# A helical face and a strand edge on a YlxP-like protein

The target is a YlxP-like protein from Bhargavaea; the sequence shown may be one domain of it.

Target sequence: MIVAAECEFFLYDTHSLKEKRAILQRMLTRARQQFNVSIAETDHQDLWQRAGITLAAASSSGTVAEREIDRVLNFLMSHSGWEMTSSKKYHL

The binder is a 92-residue minibinder.

Starting binder sequence: MKELKLKELEVTAKYDKKKGILSVKVKLGELKAEELQKADPKNLKLSIIAGIAIALKVLGKKYKDLKFPKTFKEYVEVAKEAYEKAKIEVVD

A model of the two together, with the target as the first chain:
Amino acid sequence: MIVAAECEFFLYDTHSLKEKRAILQRMLTRARQQFNVSIAETDHQDLWQRAGITLAAASSSGTVAEREIDRVLNFLMSHSGWEMTSSKKYHL
Amino acid sequence: MKELKLKELEVTAKYDKKKGILSVKVKLGELKAEELQKADPKNLKLSIIAGIAIALKVLGKKYKDLKFPKTFKEYVEVAKEAYEKAKIEVVD
């Protein structure tokens, strides 16, 4: 089973695409290292104050995959430099 | 059976607009034989499919004039077809 989430973030204090990309690179790299997840920026790549992120976890157990997604969402939301403005979850 | 951590799973997608060719490459990084023997094949397949779906979504936002899927569920279905039609190429 694949469990996925599409989420959007607003970045309060970025003043360039370079600053945004540094935050994204750090957060996405940490997520990939700490969790068994595929994750990438999939929208708003040319905007410095917004980020669209898609993440997906796969497991033979849908419960395990969903738990992994929830852990990643909590990790992403723990960063004070941005705010999650929307999310949508998929069970596939 | 131990779930394989795919920290080095890298999915690259390219679209050649002139030729109308979409190509996707998946790298699994370096795996020890013992790790591969312990891996759950269903989890590996699903993880690759999830990675392809995310890579295709990144491309779909980049090439808006293409008839790419609108929903992530549709991206997963395309990724499943791509996985089933993939040819394995051994590279040095």
């Amino acid at each position: 089973m694949i469990v996925a989430a599409e989420c959007e973030f607003f970045l309060y204090d970025t003043h360039s695409l370079k600053e945004k990309r540094a935050i994204l690179q750090r957060m996405l790299t940490r997520a990939r290292q700490q969790f068994n997840v595929s994750i990438a920026e999939t929208d708003h790549q040319d905007l410095w104050q917004r980020a669209g992120i898609t993440l997906a976890a796969a497991s033979s157990s849908g419960t395990v995959a969903e738990r992994e997604i929830d852990r990643v969402l909590n990790f992403l939301m723990s960063h004070s430099g941005w705010e999650m403005t929307s999310s949508k979850k998929y069970h596939l | 059976m131990k779930e394989l951590k795919l920290k080095e799973l890298e999915v690259t997608a390219k679209y050649d607009k002139k030729k109308g060719i979409l190509s996707v490459k998946v790298k699994l990084g370096e795996l020890k034989a013992e790790e591969l023997q312990k891996a759950d094949p269903k989890n590996l397949k699903l993880s690759i499919i999830a990675g392809i779906a995310i890579a295709l979504k990144v491309l779909g936002k980049k090439y808006k004039d293409l008839k790419f899927p609108k929903t992530f569920k549709e991206y997963v279905e395309v990724a499943k077809e791509a996985y089933e039609k993939a040819k394995i190429e051994v590279v040095d």

Every structure here is modelled, and every gain or loss in binding is a computer's forecast, not something seen at the bench.

In the starting pose, two binder helices lie against the target's strands. Helix 1 does most of the work. Its Leu46, Ile49 and Ala50 pack near the target's Met1 and Ile2, and its Ile54 packs on the target's Ser38, Thr54 and Leu55. Farther along, binder Lys57 pairs with target Glu6 and binder Lys61 with target Asp43. From helix 2, binder Phe72, Lys73 and Val76 cover a greasy patch around the target's Leu92. Two loop residues, binder Glu3 and Asn43, reach the target's Ser59 and Ser60. This design is the first baseline.

## Helix 1 over the target's strands

Trial 1 is p.Leu46Val, near the start of helix 1, where the binder's leucine packs on the target's Met1 and Ile2. The swap is inferior by the score, and the baseline stays. Val46 still reaches target Ile2 and touches Ala58, but loses Met1, while binder Ile49 loses its packing on Ile2. The shorter side chain probably fills this spot less well.

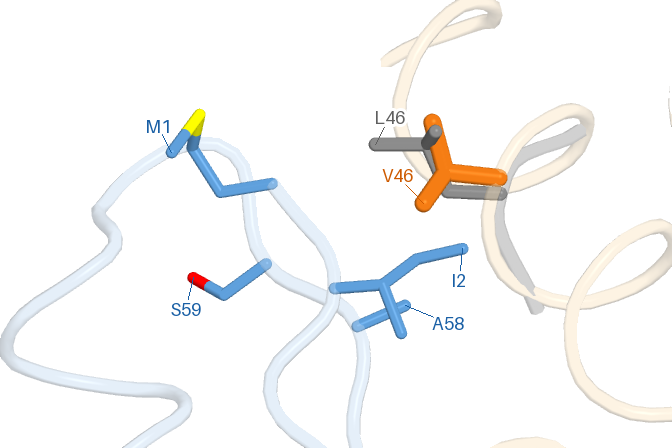
Close-up of p.Leu46Val with target residues Met1, Ile2, Ala58 and Ser59; the old side chain is gray, the new one orange and the target's residues blue. Only one of the repeated predictions is pictured each time, with dashes for its possible hydrogen bonds; the text goes by what most predictions agree on, which may be fewer bonds.

Trial 2 is p.Ile54Thr, mid-helix, where the isoleucine packs on the target's Ser38, Thr54 and Leu55. It is expected to hurt, so the baseline is unchanged. Thr54 makes a hydrogen bond to target Ser38, and binder Phe72 gains packing on target Ala56. One polar contact probably does not repay the lost hydrophobic packing.

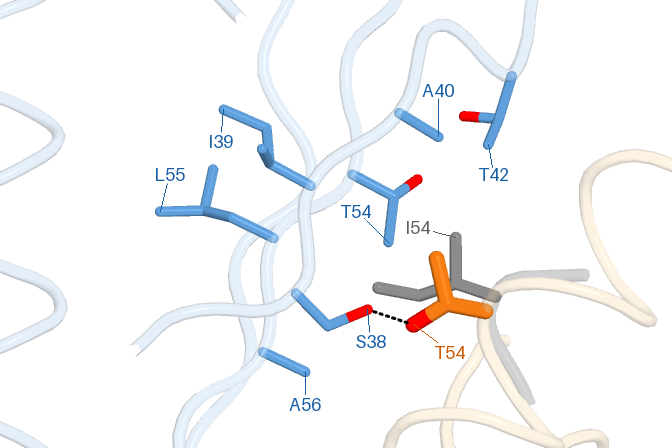
Close-up of p.Ile54Thr with target residues Ser38, Ile39, Ala40, Thr42, Thr54, Leu55 and Ala56.

## From the Ser59 loop to the end of helix 1

Trial 3 combines p.Glu3Lys/p.Ile54Val/p.Lys61Ile. In the baseline, binder Glu3 hydrogen-bonds to target Ser59, Ile54 packs as before, and Lys61 packs on and pairs with target Asp43. The combination is predicted to destabilize the complex by a wide margin and is dropped. The model cannot place this variant reliably, so no new contacts can be read, nor can the damage be assigned to any one swap.

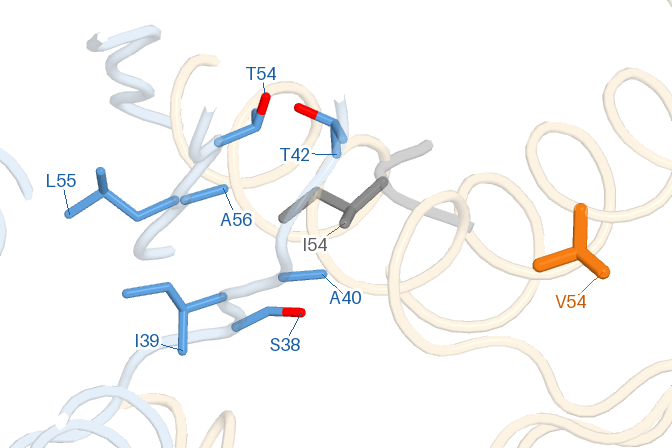
Close-up of p.Ile54Val laid onto the earlier design's pose, with target residues Ser38, Ile39, Ala40, Thr42, Thr54, Leu55 and Ala56.

Trial 4 returns to binder position 46 with p.Leu46Asp, replacing the leucine that packs on the target's Met1 and Ile2. It is superior by the score and becomes the baseline. Asp46 hydrogen-bonds to the backbone of target Met1 and still packs on Ile2. Elsewhere, binder Lys5 packs on target Asn36, and binder Asn43 bonds to the backbone of target Ala58. A polar partner that leucine could not use is the likely gain.

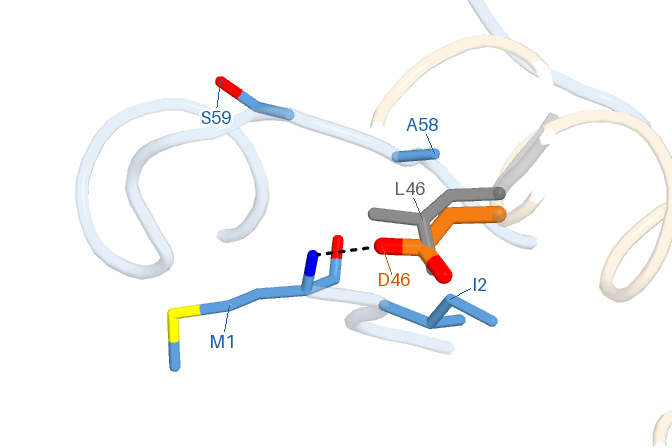
Close-up of p.Leu46Asp with target residues Met1, Ile2, Ala58 and Ser59.

Trial 5 is p.Glu3Lys alone, in the loop where binder Glu3 hydrogen-bonds to and packs on target Ser59. The swap is expected to hurt, and the Asp46 design remains the baseline. Lys3 leaves Ser59 and only grazes target Asn36, while binder Lys5 loses its packing on that same asparagine. In this pose, the lost hydrogen bond is a plausible cause.

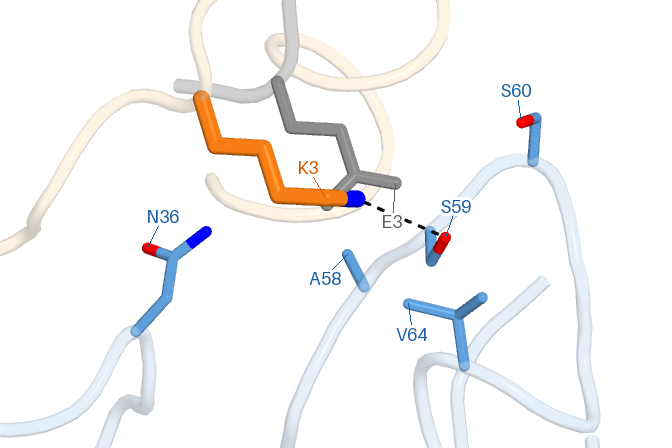
Close-up of p.Glu3Lys with target residues Asn36, Ala58, Ser59, Ser60 and Val64.

## Strand 3 and the target's Gln33 to Ser38 edge

Trial 6 is p.Leu36Ile, in binder strand 3, where the leucine has no steady contact with the target. The swap is predicted to stabilize the complex strongly and is carried forward. The whole pose shifts. Ile36 itself only brushes target Arg32, but its neighbours engage: binder Glu35 hydrogen-bonds to target Ser38, Gln37 packs on Ser38, and Lys38 bonds to the backbone of target Gln33. In exchange, binder Glu3 loses Ser59, and the backbone of binder Leu4 loses its hydrogen bond to target Asn36. Since leucine and isoleucine are alike in size and polarity, the benefit probably comes through the new pose; the contacts do not show why this swap triggers it.

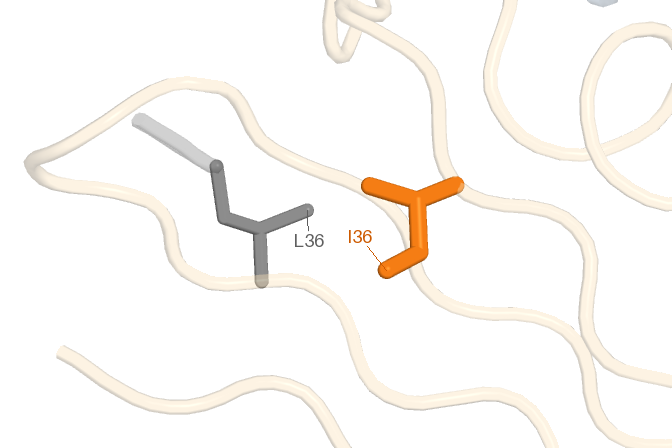
Close-up of p.Leu36Ile, the old binder laid onto the new pose, with no target residue close enough to be drawn.

Trial 7 combines p.Lys7Glu/p.Glu34Thr/p.Lys70Glu, at two loop positions and one in strand 3. None of the old residues steadily touches the target. The score hardly moves, and the baseline holds. The new residues make no steady contact either, which probably explains the small effect.

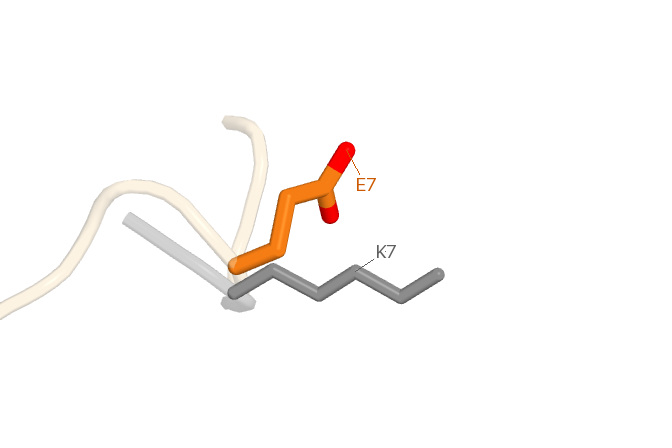
Close-up of p.Lys7Glu, with no target residue close enough to be drawn.

Trial 8 combines p.Ile36Glu/p.Asp46Trp/p.Lys61Gln. Binder Ile36 brushes target Arg32, Asp46 bonds to the backbone of Met1 and packs on Ile2, and Lys61 packs on Thr42 and pairs with Asp43. The result is neutral by the score, so the baseline is kept. Glu36 still brushes Arg32, Trp46 keeps only Ile2, and Gln61 packs on Thr42 and Asp43 without the salt bridge. The contacts do not explain why these losses cost so little; opposing effects may be hidden in the combination.

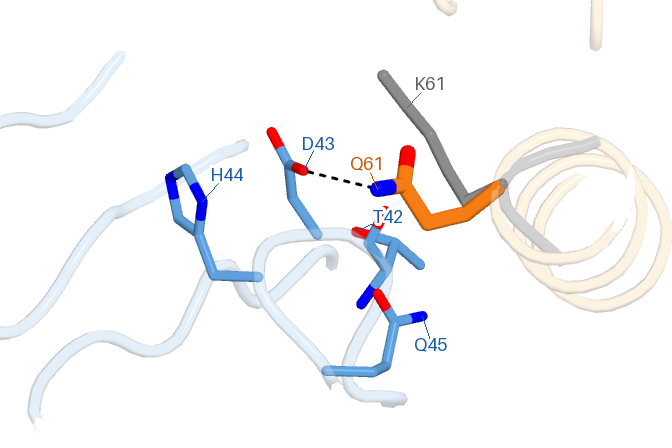
Close-up of p.Lys61Gln with target residues Thr42, Asp43, His44 and Gln45.

## Polar contacts at both ends of the interface

Trial 9 combines p.Glu35Leu/p.Asn43Leu/p.Val58His. Binder Glu35 hydrogen-bonds to target Ser38; Asn43 packs on Ala58 and Ser59 and bonds to the backbone of Ser60; Val58 lightly touches Ala40, Glu41 and Thr42. Together they are inferior by the score, and the baseline stands. Leu35 makes only slight contacts, Leu43 keeps its packing without the hydrogen bond, and His58 bonds to the backbone of target Glu41. Binder Gln37 now hydrogen-bonds to Ser38, Ile54 packs on Ala40 and Lys61 packs on Asp43, but Phe72 loses Tyr90. The two leucines' lack of polar contacts may contribute, though the swaps cannot be separated.

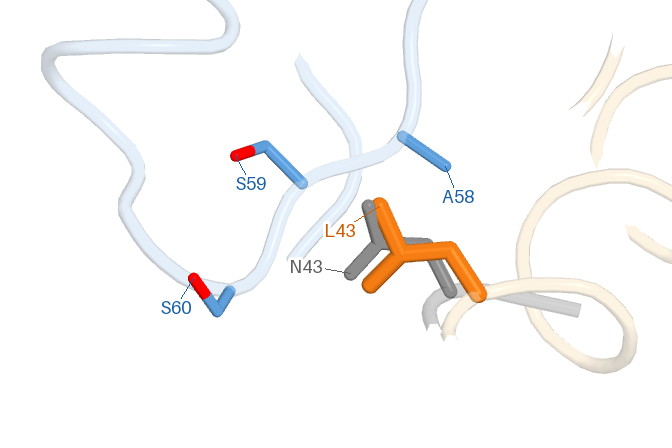
Close-up of p.Asn43Leu with target residues Ala58, Ser59 and Ser60.

Trial 10 is p.Lys7Glu alone, at a loop residue with no steady target contact. It makes next to no difference by the score, and the baseline remains. Glu7 also stays clear of the target, although binder Lys73 loses packing on target Tyr90. Distance from the interface probably makes this charge reversal tolerable.

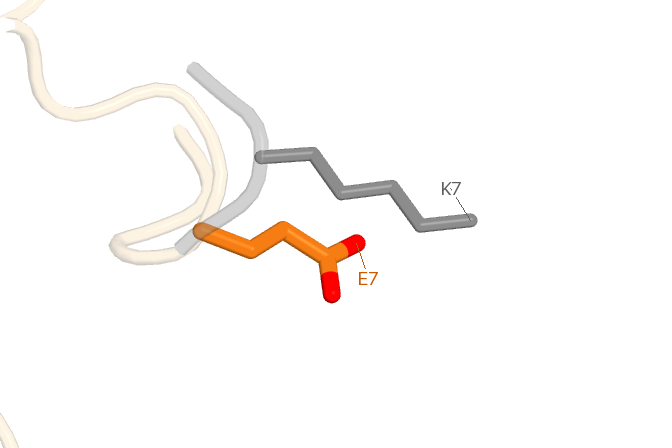
Close-up of p.Lys7Glu, with no target residue close enough to be drawn.

Trial 11 combines p.Glu35Asn/p.Ile49Trp/p.Ile54Trp. The old Glu35 bonds to target Ser38, Ile49 packs on Ile2, and Ile54 packs on Ser38, Thr54 and Leu55. The set is predicted to destabilize the complex severely and is rejected. There is no dependable placement from which to read new contacts. Two bulky tryptophans may be too large for a closely packed helix face, but their shares cannot be isolated.

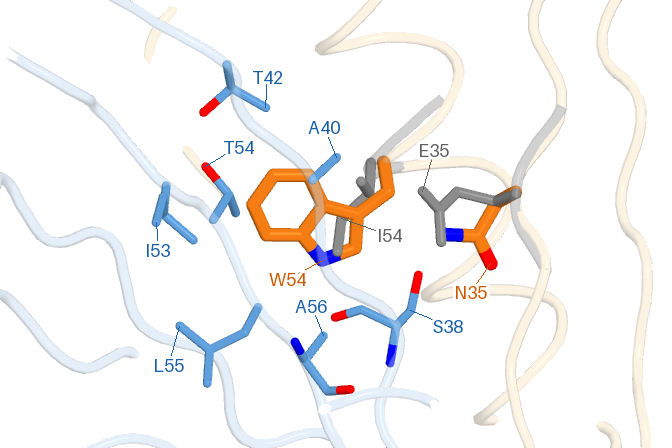
Close-up of p.Ile54Trp and p.Glu35Asn laid onto the earlier design's pose, with target residues Ser38, Ala40, Thr42, Ile53, Thr54, Leu55 and Ala56.

## Binder residues behind the contact surface

Trial 12 is p.Pro41Lys, in the loop before helix 1, where the proline has no steady target contact. It is far inferior by the score, and the baseline is retained. Lys41 touches nothing steadily, yet binder Glu3 regains target Ser59 and bonds to the backbone of Ser60, while Glu35, Gln37 and Lys38 lose their contacts with Ser38 and Gln33. The likely cost is the lost strand 3 docking, not a direct clash at position 41.

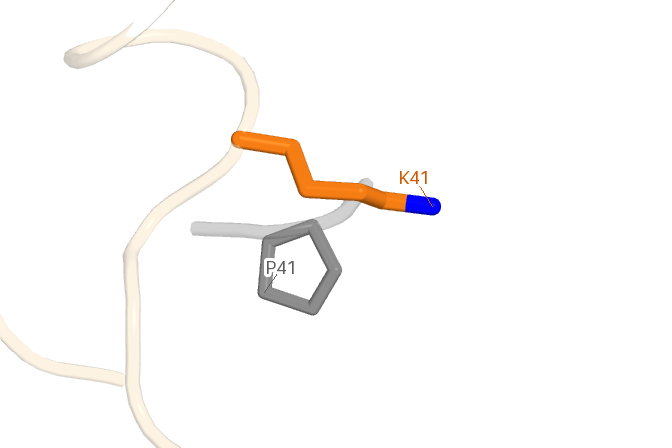
Close-up of p.Pro41Lys, the old binder laid onto the new pose, with no target residue close enough to be drawn.

Trial 13 combines p.Lys38Arg/p.Ile49Leu/p.Ile54Phe. Binder Lys38 bonds to the backbone of target Gln33 and packs on Gln33 and Asn36; Ile49 packs on Ile2; Ile54 packs on Ser38, Thr54 and Leu55. The combination is expected to hurt badly and goes no further. Its placement is too uncertain to list contacts. Phenylalanine's extra bulk at position 54 is one possible cause, but not an isolated one.

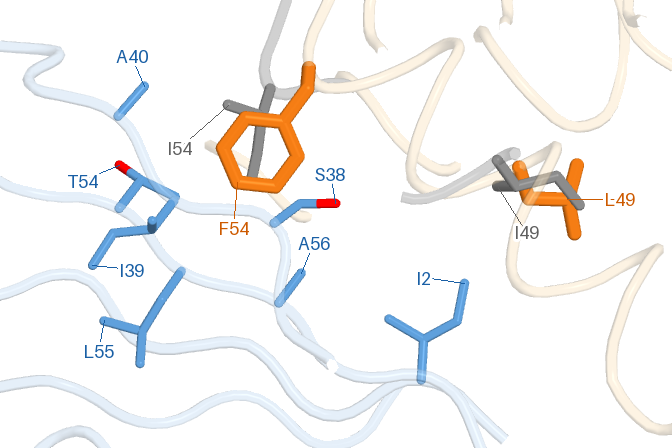
Close-up of p.Ile54Phe and p.Ile49Leu with target residues Ile2, Ser38, Ile39, Ala40, Thr54, Leu55 and Ala56.

Trial 14 is p.Lys32Thr, in strand 3, at a lysine that does not steadily touch the target. The predicted loss is large, and the baseline is unchanged. Thr32 makes no steady contact, but binder Glu3 returns to target Ser59 and Ser60 as Glu35, Gln37 and Lys38 give up Ser38 and Gln33. Again, the lost strand contacts probably matter more than the swapped residue's own reach.

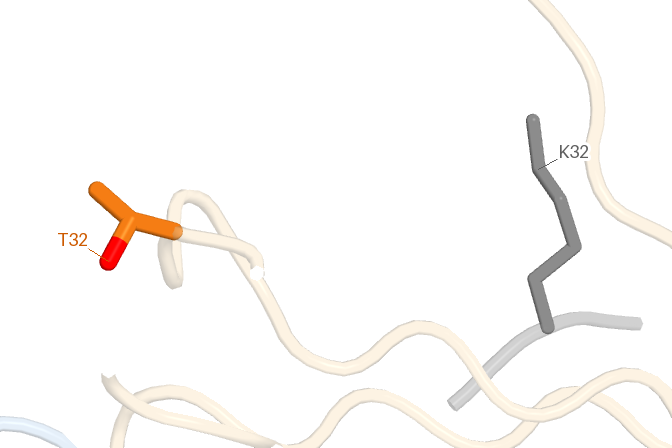
Close-up of p.Lys32Thr, the old binder laid onto the new pose, with no target residue close enough to be drawn.

Trial 15 combines p.Lys7Glu/p.Leu31Val/p.Glu34Thr, three positions without steady target contacts. The set is superior by the score, and all three swaps enter the baseline. None touches the target directly. Binder Lys38 gains packing on target Phe35 and Lys61 on Asp43, while Glu35 loses its bond to Ser38 and Lys73 loses Tyr90. Lys7Glu alone was neutral, which leaves Leu31Val, Glu34Thr or the combination as candidates; the contacts do not settle it.

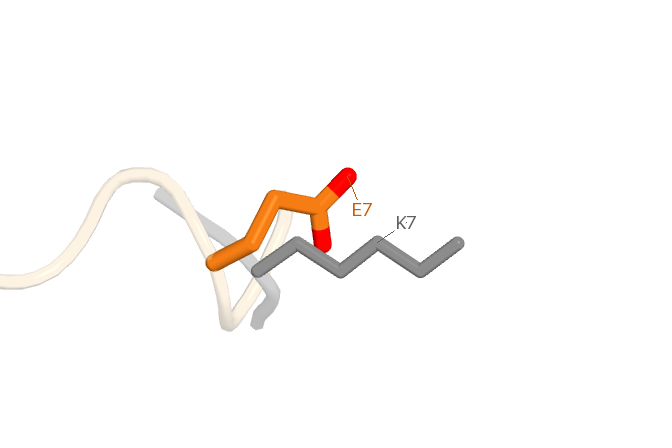
Close-up of p.Lys7Glu, with no target residue close enough to be drawn.

Trial 16 repeats p.Pro41Lys on this new baseline, where Pro41 still has no steady target contact. This time it is neutral by the score, and the proline is kept. Lys41 remains out of contact, and no other contact changes. The swap's effect therefore seems to depend on whether the surrounding design holds its pose.

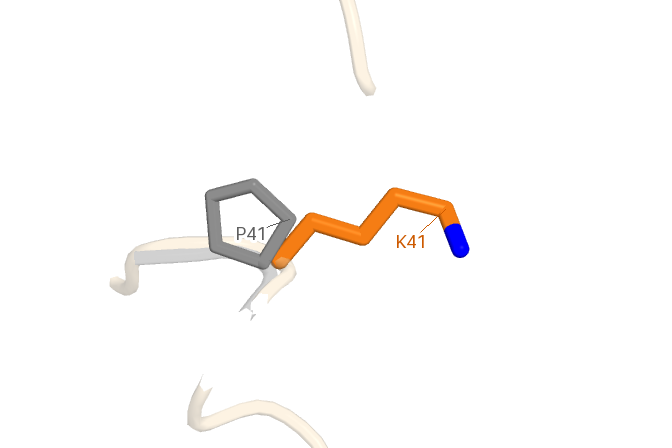
Close-up of p.Pro41Lys, with no target residue close enough to be drawn.

## The charged end of helix 1

Trial 17 combines p.Ile54Thr/p.Lys57Arg/p.Lys61Glu. Binder Ile54 packs on target Ser38, Thr54 and Leu55; Lys57 pairs with Glu6, packs on Thr42 and bonds to Thr54; Lys61 packs on Thr42, Asp43 and Gln45 and pairs with Asp43. The set is predicted to destabilize the complex greatly, and the baseline survives. Thr54 bonds to Ser38, Arg57 keeps Glu6 but bonds to Thr42's backbone, and Glu61 sits near the like-charged Asp43. Binder Lys38 also loses Phe35. Charge repulsion and lost packing probably both contribute, in unknown proportions.

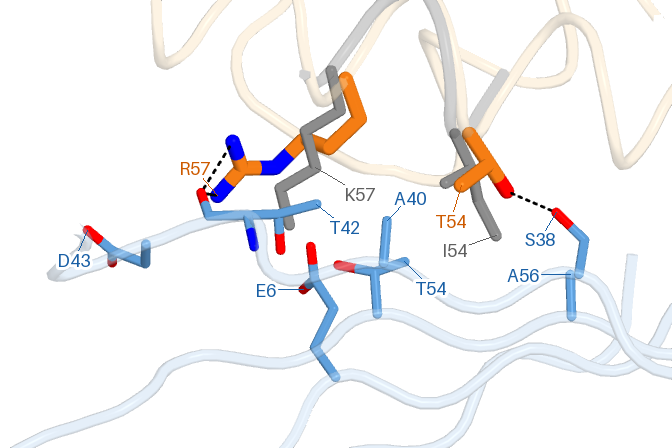
Close-up of p.Ile54Thr and p.Lys57Arg with target residues Glu6, Ser38, Ala40, Thr42, Asp43, Thr54 and Ala56.

The overall best is the design from trial 15, carrying p.Lys7Glu/p.Leu31Val/p.Glu34Thr/p.Leu36Ile/p.Leu46Asp. It is predicted to bind far better than the start.

Best binder sequence: MKELKLEELEVTAKYDKKKGILSVKVKLGEVKATEIQKADPKNLKDSIIAGIAIALKVLGKKYKDLKFPKTFKEYVEVAKEAYEKAKIEVVD

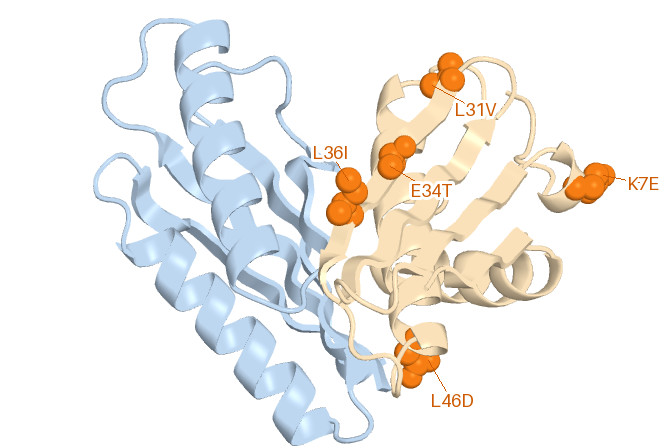
The whole final complex, with the target pale blue, the binder pale orange and the side chains that differ from the start shown as orange spheres.

## What this target wants from a binder

The predictions favor a hydrophobic helix face with polar contacts around it. Binder position 54 wants isoleucine: threonine alone is inferior, and the combinations containing valine, tryptophan, phenylalanine or threonine all fare far worse. Ile49 and Ala50 pack on target Ile2, while Phe72, Lys73 and Val76 cover the patch around Leu92. Those helix 2 residues and Ala50 were never varied, so their importance is inferred from contacts alone.

At position 46, aspartate is favored over leucine, and valine is worse than leucine. Near target Glu6 and Asp43, lysines at 57 and 61 suit the charge. An acidic residue at 61 is best avoided, although glutamate there was tested only in combination, and a combination with glutamine was neutral.

Strand 3 needs a pose that lets Gln37 and Lys38 reach the target's Gln33 to Ser38 edge. Ile36 favors that pose. Glu35's bond to Ser38 appears dispensable, since the best design lacks it. Asn43 offers polar contact near Ser59 and Ser60, while Glu3 helps only in some poses. Residues that never touch the target still deserve care: swaps at 32 and 41 can cost the strand its docking, though the one at 41 became harmless in the later design.